A nanobody against a DUF433 domain-containing protein

A tryptophan in a loop was the most distinctive residue of the site on this target, a DUF433 domain-containing protein from Anaerolineae. The site also included an arginine-rich loop and helices bearing hydrophobic and acidic side chains.

Target sequence: MADQPLTLDLTKYIEKRHFGERPHIRGRRIPVALIADARHKQALDITELMEAYTLTEAEVLAALLYYAENQAEIDRYERAYADASTEDWVAHGDDSFLLR

Starting nanobody: QVQLVESGGGLVQAGDSLRLSCAASGRTSNYYVAGWFRQALGKEREFVAVIESYRGSTYYTDSVKGRFTISRDNAKNTVYLQMNSLKPEDTAVYYCARTENYIDSYEELSTEADYWGQGTQVTVSS

In silico complex, binder last:
Amino acid sequence: MADQPLTLDLTKYIEKRHFGERPHIRGRRIPVALIADARHKQALDITELMEAYTLTEAEVLAALLYYAENQAEIDRYERAYADASTEDWVAHGDDSFLLR
Amino acid sequence: QVQLVESGGGLVQAGDSLRLSCAASGRTSNYYVAGWFRQALGKEREFVAVIESYRGSTYYTDSVKGRFTISRDNAKNTVYLQMNSLKPEDTAVYYCARTENYIDSYEELSTEADYWGQGTQVTVSS
């Protein structure tokens, strides 16, 4: 019995629809990279992430898991996007990651 | 399911100040991007200012930098535009716009907004 692998279908929570190759929450246009940055750079915990973005716990955890499994790819696309951007949109303070 | 109502417009003299309010009602998200646009008679609607709800990041069109301030009061579900040192060229109908999604640039708010207010007239006489 029980040689079946455990699987989790992240496509229930994550899609690539509105930001080219950059993944986001399914049904919401909230990028995985934005959630990961808030978790890792700004040190928000899970509850704070749920409140800040009005997301379920499953959605937050799925985004963080997806990031952990795909970090190099996501960081590469985010860097490429930032490098290609003009300076028409200027962030205030330490908020530059939102819009570059 | 969200409704936006602008208020605070009126007729003022050059150099005066006004504060516009954009009250959101209905089922709202804690995450949003909201902003102000204006449309002068015979011109296309143009971006004025934007605020992002989580970090409080703001951006302004060049012609209003240093004179206008966008802010928010999340407890009241209201976004404000403080307009100081008003000029006749600021005369327009001011619209608020809101999305509960991330946008890559402030210019996308005009096409990505889920909700728009009906507008409030600001008239600045010389």
């Amino acid at each position: 019995m029980a040689d079946q692998p455990l699987t989790l279908d992240l496509t229930k929570y994550i899609e690539k629809r509105h930001f080219g190759e950059r993944p986001h929450i399914r049904g919401r246009r909230i990028p995985v990279a934005l959630i990961a940055d808030a978790r890792h750079k700004q040190a928000l915990d899970i509850t704070e992430l749920m409140e800040a973005y009005t997301l379920t716990e499953a959605e937050v955890l799925a985004a963080l898991l997806y990031y952990a499994e795909n970090q190099a790819e996501i960081d590469r696309y985010e860097r490429a996007y930032a490098d290609a951007s003009t300076e028409d949109w200027v962030a205030h303070g330490d908020d530059s990651f939102l819009l570059r | 399911q969200v409704q936006l109502v602008e208020s605070g417009g009126g007729l003022v003299q050059a150099g005066d100040s006004l504060r516009l309010s954009c009250a959101a009602s209905g089922r709202t998200s804690n995450y949003y991007v909201a902003g102000w646009f204006r449309q002068a008679l015979g011109k296309e609607r143009e971006f004025v200012a934007v605020i992002e709800s989580y970090r409080g990041s703001t951006y302004y069109t060049d012609s209003v930098k240093g004179r206008f301030t966008i802010s928010r009061d999340n407890a009241k579900n209201t976004v404000y535009l403080q307009m100081n040192s008003l000029k006749p060229e600021d005369t327009a109908v001011y619209y608020c716009a809101r999305t509960e999604n991330y946008i890559d640039s402030y210019e996308e708010l005009s096409t990505e907004a889920d909700y728009w207010g009906q507008g409030t007239q600001v008239t600045v006489s010389s």

All structures and binding outcomes here came from computer prediction, with no laboratory measurement. Numbering runs sequentially along each chain and follows no antibody scheme. Every mutation was in the binder, and each trial was compared with the parent sequence, the best design up to that point.

In the first trial, Tyr31Phe (CDR1) with Gly56Asp (CDR2) appeared to leave the binder worse at binding in the model. Tyr31 had rested against target Ile30 and Tyr53, while Gly56 had no steady partner. The variant could not be placed reliably, leaving the cause unknown, and was dropped.

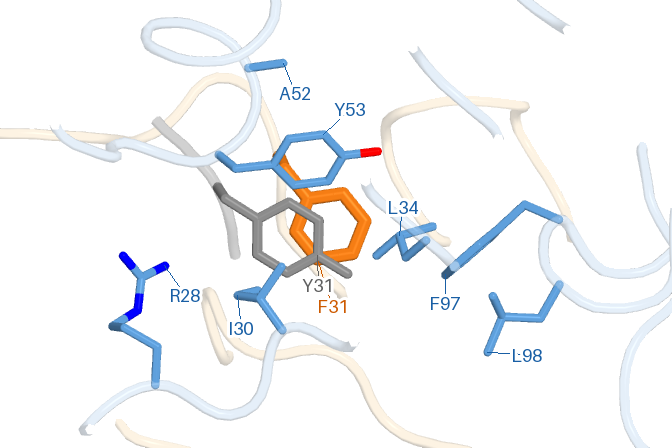
Tyr31Phe near target Ile30, Leu34 and Tyr53, with the old side chain gray, the new one orange and target residues blue. These views use one predicted model apiece and draw its polar contacts as dashes; the text follows the consensus of the predictions, so the two can differ.

For Asn30Arg (CDR1) with Tyr106Phe (CDR3), the prediction was tighter binding. Asn30 had hydrogen-bonded to target Glu51 and Thr54; Arg30 instead lay against target Ala52 and paired backbones with it. Phe106 only grazed target Trp89, where the tyrosine had packed, and binder Tyr54 gained a hydrogen bond to target Asp37. Both mutations entered the parent sequence.

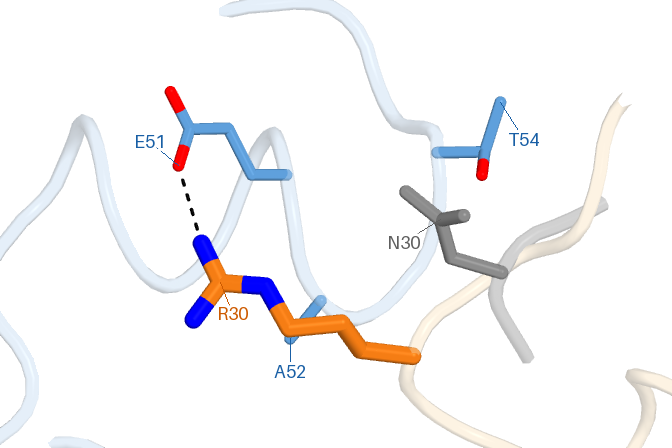
Asn30Arg with target Glu51, Ala52 and Thr54.

Introducing Ala34Ser (CDR1) and Asn101Asp (CDR3) raised predicted binding. Binder position 34 had no steady contact either way. At 101, a hydrogen bond to target Arg28 became a salt bridge, a reasonable match for this basic loop, though its contribution was not isolated. Both were kept.

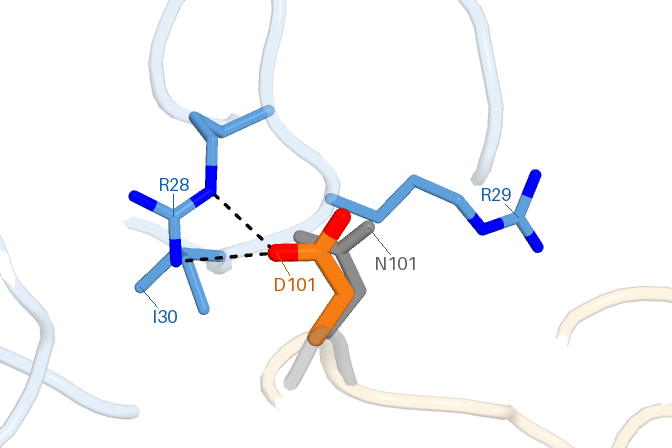
Asn101Asp with target Arg28, Arg29 and Ile30.

Incorporating Val50Ala (CDR2) and Ile103Leu (CDR3) left predicted affinity about the same. The smaller Ala50 lost valine's contact with target Trp89, but Leu103 packed there and added a backbone hydrogen bond where isoleucine had hardly reached. The changes may have offset each other, and neither was kept.

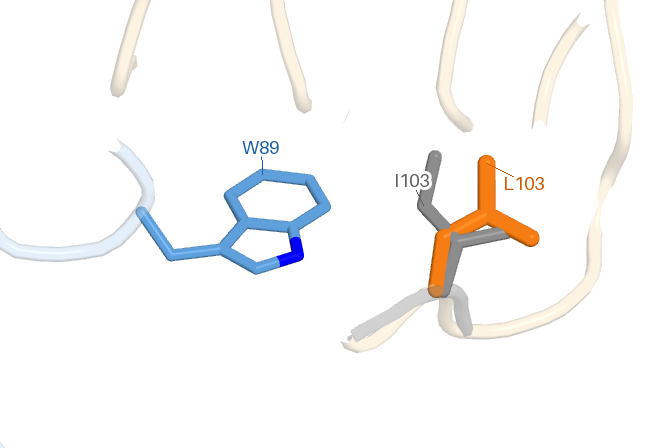
Ile103Leu with target Trp89.

In the model, Thr58Pro (CDR2) with Ser105Pro (CDR3) appeared to make binding far worse. Thr58 had only brushed target Trp89 and His92, and Ser105 target Glu87 and Trp89. No dependable complex emerged. Proline restricts the backbone and removes its amide hydrogen, which may have disturbed either loop. The parent sequence stood.

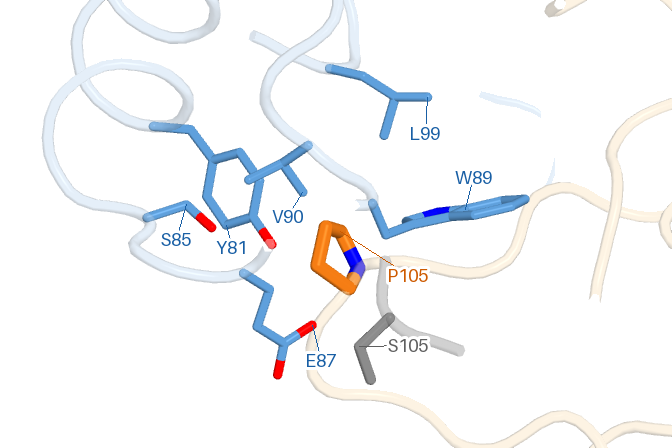
Ser105Pro, laid onto the earlier design's pose, near target Glu87 and Trp89.

With Tyr59Met (CDR2) and Ile103Val (CDR3), the binder was predicted to bind more tightly. Tyr59 had touched target Asp88, whereas the flexible methionine lay along Glu87, Asp88 and Trp89. The backbone of Val103 hydrogen-bonded to target Arg100. The binder also shifted, pairing its Thr58 backbone with that of target Val90. Both mutations were carried forward.

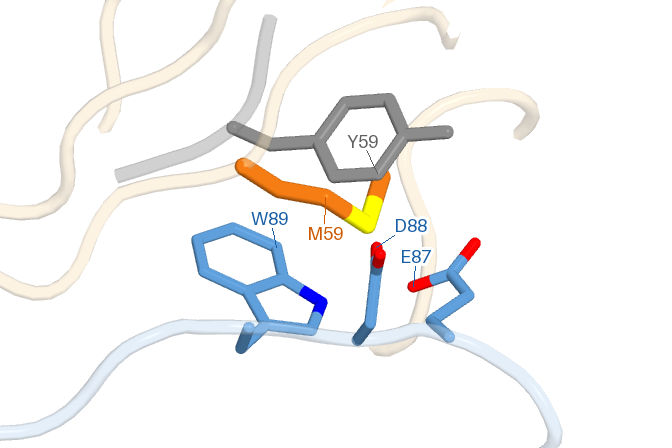
Tyr59Met with target Glu87, Asp88 and Trp89.

Introducing Ser29Lys (CDR1) and Asp101Gln sharply lowered predicted binding. Ser29 had hydrogen-bonded to target Ala52 and Thr54, and Asp101 had engaged target Arg28, Arg29 and Ile30. Longer side chains may have fitted poorly, but without a trustworthy model of the complex this remained a guess. Both were discarded.

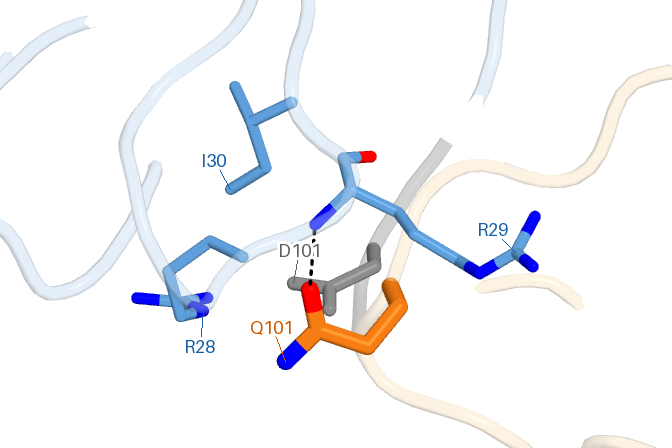
Asp101Gln with target Arg28, Arg29 and Ile30.

Incorporating Arg30Asn and Met59Tyr, both reversions, greatly reduced predicted affinity. Asn30 traded the backbone pairing with target Ala52 for a hydrogen bond to Glu51, and Tyr59 kept target Trp89 but lost Glu87 and Asp88. The binder moved, and its Tyr31 and Tyr54 left target Leu34. The parent sequence was retained.

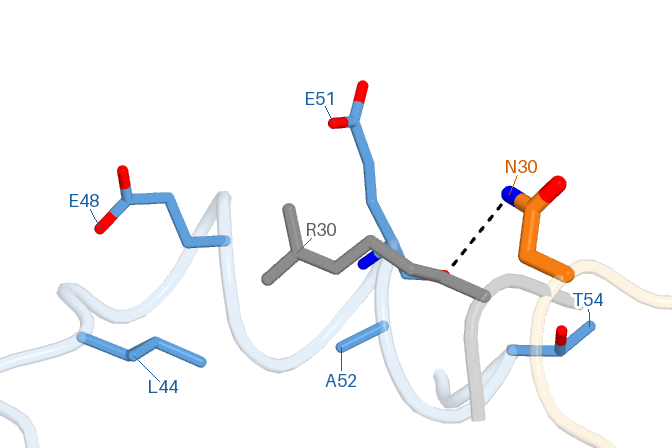
Arg30Asn with target Glu51, Ala52 and Thr54.

Asp101Asn, Tyr102Phe and Val103Ile, all in CDR3, appeared to improve binding in the model. Asn101 held target Arg28 by a hydrogen bond in place of the salt bridge. Phe102 stayed against target Phe19, Pro31 and Leu34 but gave up Leu99 and Arg100, and Ile103 had no steady contact. These losses did not explain the gain, although binder Ser57 now met target Trp89 and binder Ser105 bonded to target Glu87. All three were adopted.

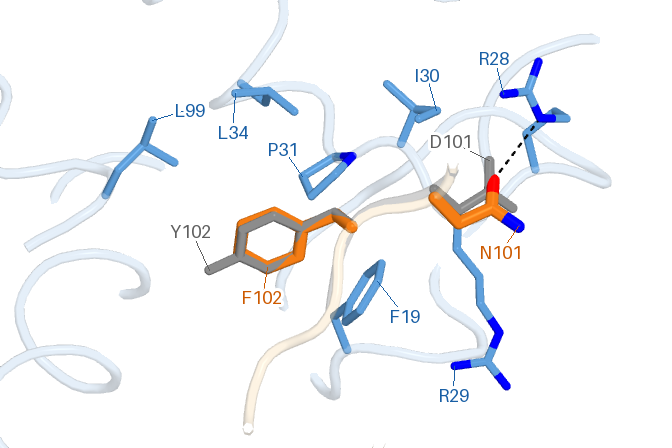
Tyr102Phe and Asp101Asn with target Phe19, Arg28, Arg29, Pro31 and Leu34.

For Tyr54Thr with Ser57Val, both in CDR2, the prediction was looser binding. Tyr54 had spanned target Leu34, Asp37, Ala38 and Gln42, hydrogen-bonding to Asp37 and the Ala38 backbone; threonine scarcely reached Gln42. Val57 kept target Trp89 and added Ala91, so the missing ring seemed the likelier cause. Neither was kept.

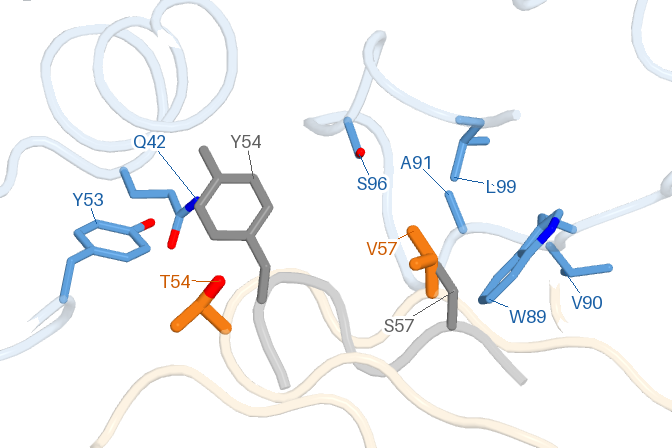
Tyr54Thr and Ser57Val with target Gln42, Trp89 and Ala91.

Introducing Met59Tyr and Phe102Tyr lowered predicted binding by a large margin. Tyr59 left target Glu87 and Trp89 for glancing contact with His92 and Asp94, and the displaced binder lost its backbone pairing with target Val90. Tyr102 kept target Phe19 and Pro31, exchanging Leu34 for Leu98. The parent sequence stayed.

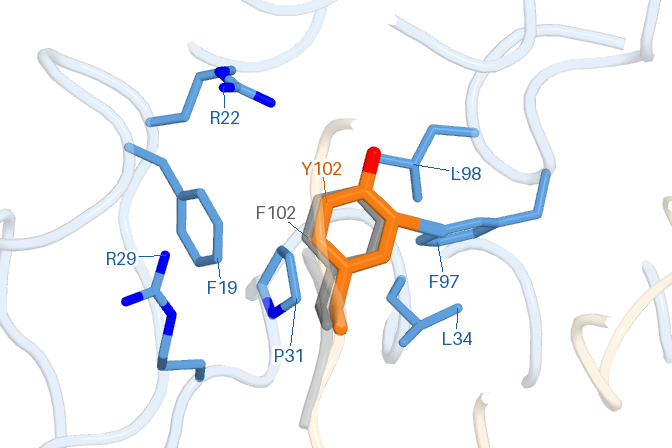
Phe102Tyr with target Phe19, Pro31, Leu34 and Leu98.

Incorporating Asn101Asp and Phe102Tyr barely altered predicted affinity, and neither was adopted. Asp101 restored the salt bridge to target Arg28, and Tyr102 made the same contacts as phenylalanine. This tolerance pointed to Met59Tyr as the problem in the preceding trial. It also suggested that the earlier three-mutation gain owed most to Val103Ile, for reasons the contacts did not reveal.

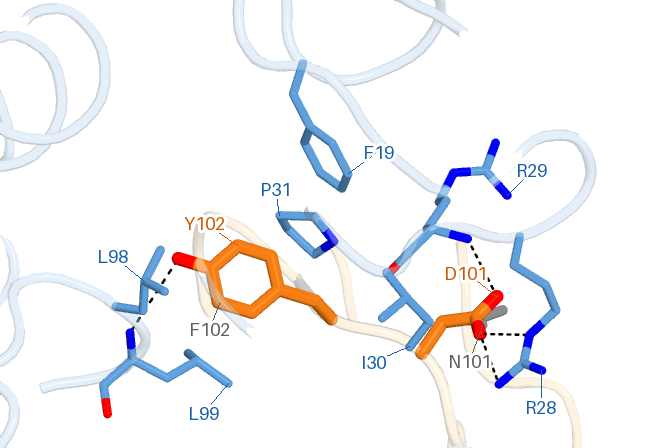
Phe102Tyr and Asn101Asp with target Phe19, Arg28, Arg29 and Pro31.

Val50Ala with Ile103Leu, tried on the newer parent sequence, appeared to leave binding far worse in the model. Ala50 again lost target Trp89, but this time Leu103 supplied no replacement contact. The binder shifted, bringing its Arg55 close to the like-charged target Arg100. The pair, whose effect evidently depended on its background, was dropped.

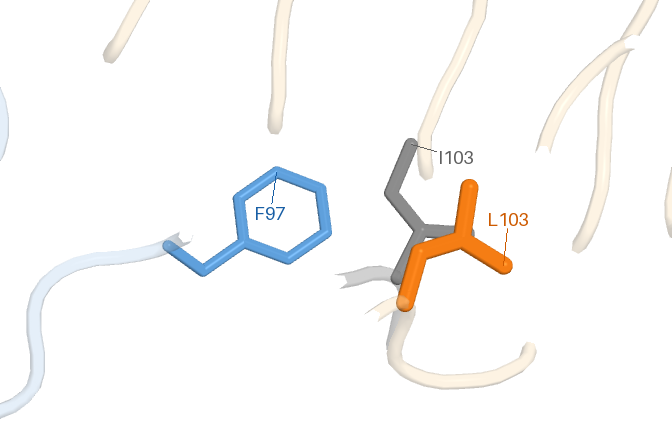
Ile103Leu with target Phe97.

With Met59Tyr, Asn101Asp and Ile103Leu, predicted binding was much looser. Asp101 formed its salt bridge with target Arg28, and the Leu103 backbone bonded to target Trp89. However, Tyr59 moved from target Glu87 and Trp89 to His92, and the backbone pairing with target Val90 vanished again, consistent with tyrosine unsettling this arrangement. None was kept.

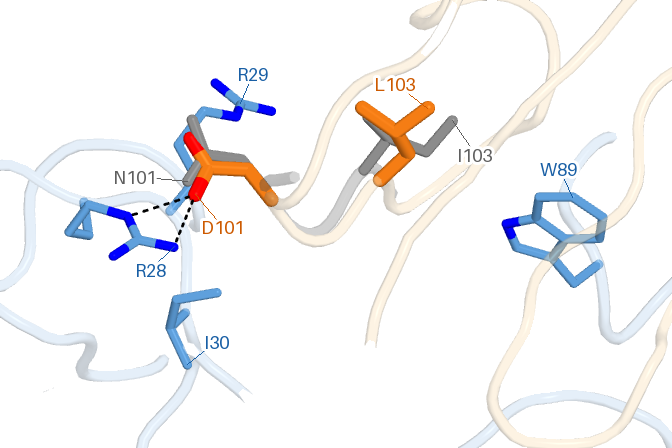
Asn101Asp and Ile103Leu with target Arg28, Arg29 and Trp89.

Introducing Thr58Ile and Ser105Trp lowered predicted binding steeply. Ile58 preserved the backbone pairing with target Val90. Trp105 settled against target Tyr81 and lost serine's hydrogen bond to target Glu87, which binder Met59 also left. Bulk at 105 was a plausible but unproven cause, and both were rejected.

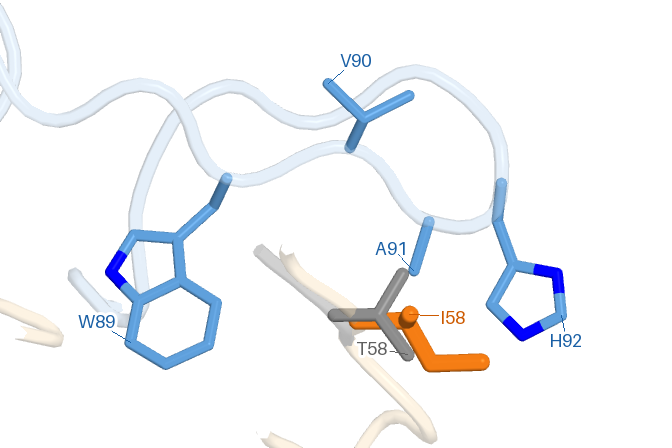
Thr58Ile with target Trp89, Val90, Ala91 and His92.

Incorporating Arg55Leu (CDR2), Met59Tyr and Glu112Asn (CDR3) greatly reduced predicted affinity. Arg55 had hydrogen-bonded to the backbones of target Asp94 and Arg100, Met59 had packed against target Glu87 and Trp89, and Glu112 had formed a salt bridge with target Arg29. No convincing placement was found, the effects could not be separated, and the parent sequence stood.

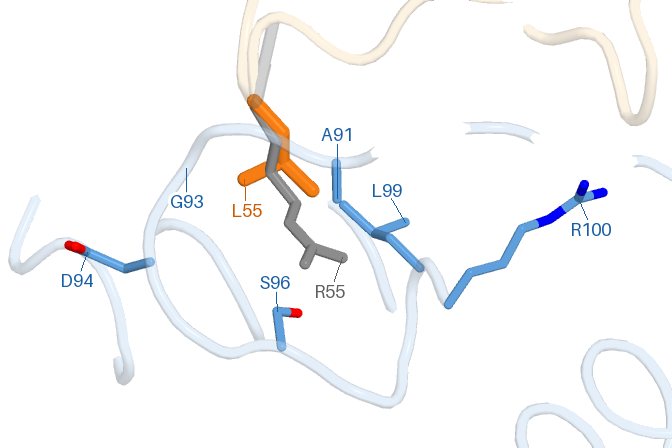
Arg55Leu, laid onto the earlier design's pose, near target Asp94, Ser96 and Arg100.

The best design overall came from the ninth trial and differed from the start by Asn30Arg, Ala34Ser, Tyr59Met, Tyr102Phe and Tyr106Phe. It had a confidently modelled interface and far better predicted binding than the starting nanobody.

Final sequence: QVQLVESGGGLVQAGDSLRLSCAASGRTSRYYVSGWFRQALGKEREFVAVIESYRGSTMYTDSVKGRFTISRDNAKNTVYLQMNSLKPEDTAVYYCARTENFIDSFEELSTEADYWGQGTQVTVSS

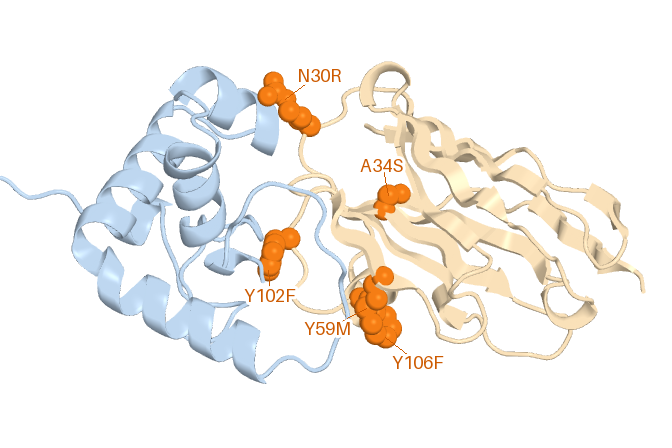
The final complex, with the target pale blue, the binder pale orange and side chains that differ from the start as orange spheres.

The predictions favored a binder that gathered Val50, Glu52, Ser57 and especially a flexible, nonpolar Met59 around target Trp89, with position 58 pairing backbones with target Val90. On the target's helices, they favored binder Arg30 against Ala52 and a large, hydrogen-bonding Tyr54 reaching Leu34 and Asp37. In CDR3, the favored designs placed Phe or Tyr at 102 against target Phe19 and Pro31, and Ile at 103. They met the target's arginines with short polar or acidic residues: Asn or Asp at 101 for Arg28, Asp104 for Arg22 and Glu112 for Arg29.

The clearest thing to avoid was a return to tyrosine at binder position 59, which accompanied a large predicted loss every time. The predictions also argued against shrinking binder positions 50 and 54, lengthening 29 and 101, or putting proline at 58 and proline or tryptophan at 105, although each was tested only alongside other mutations.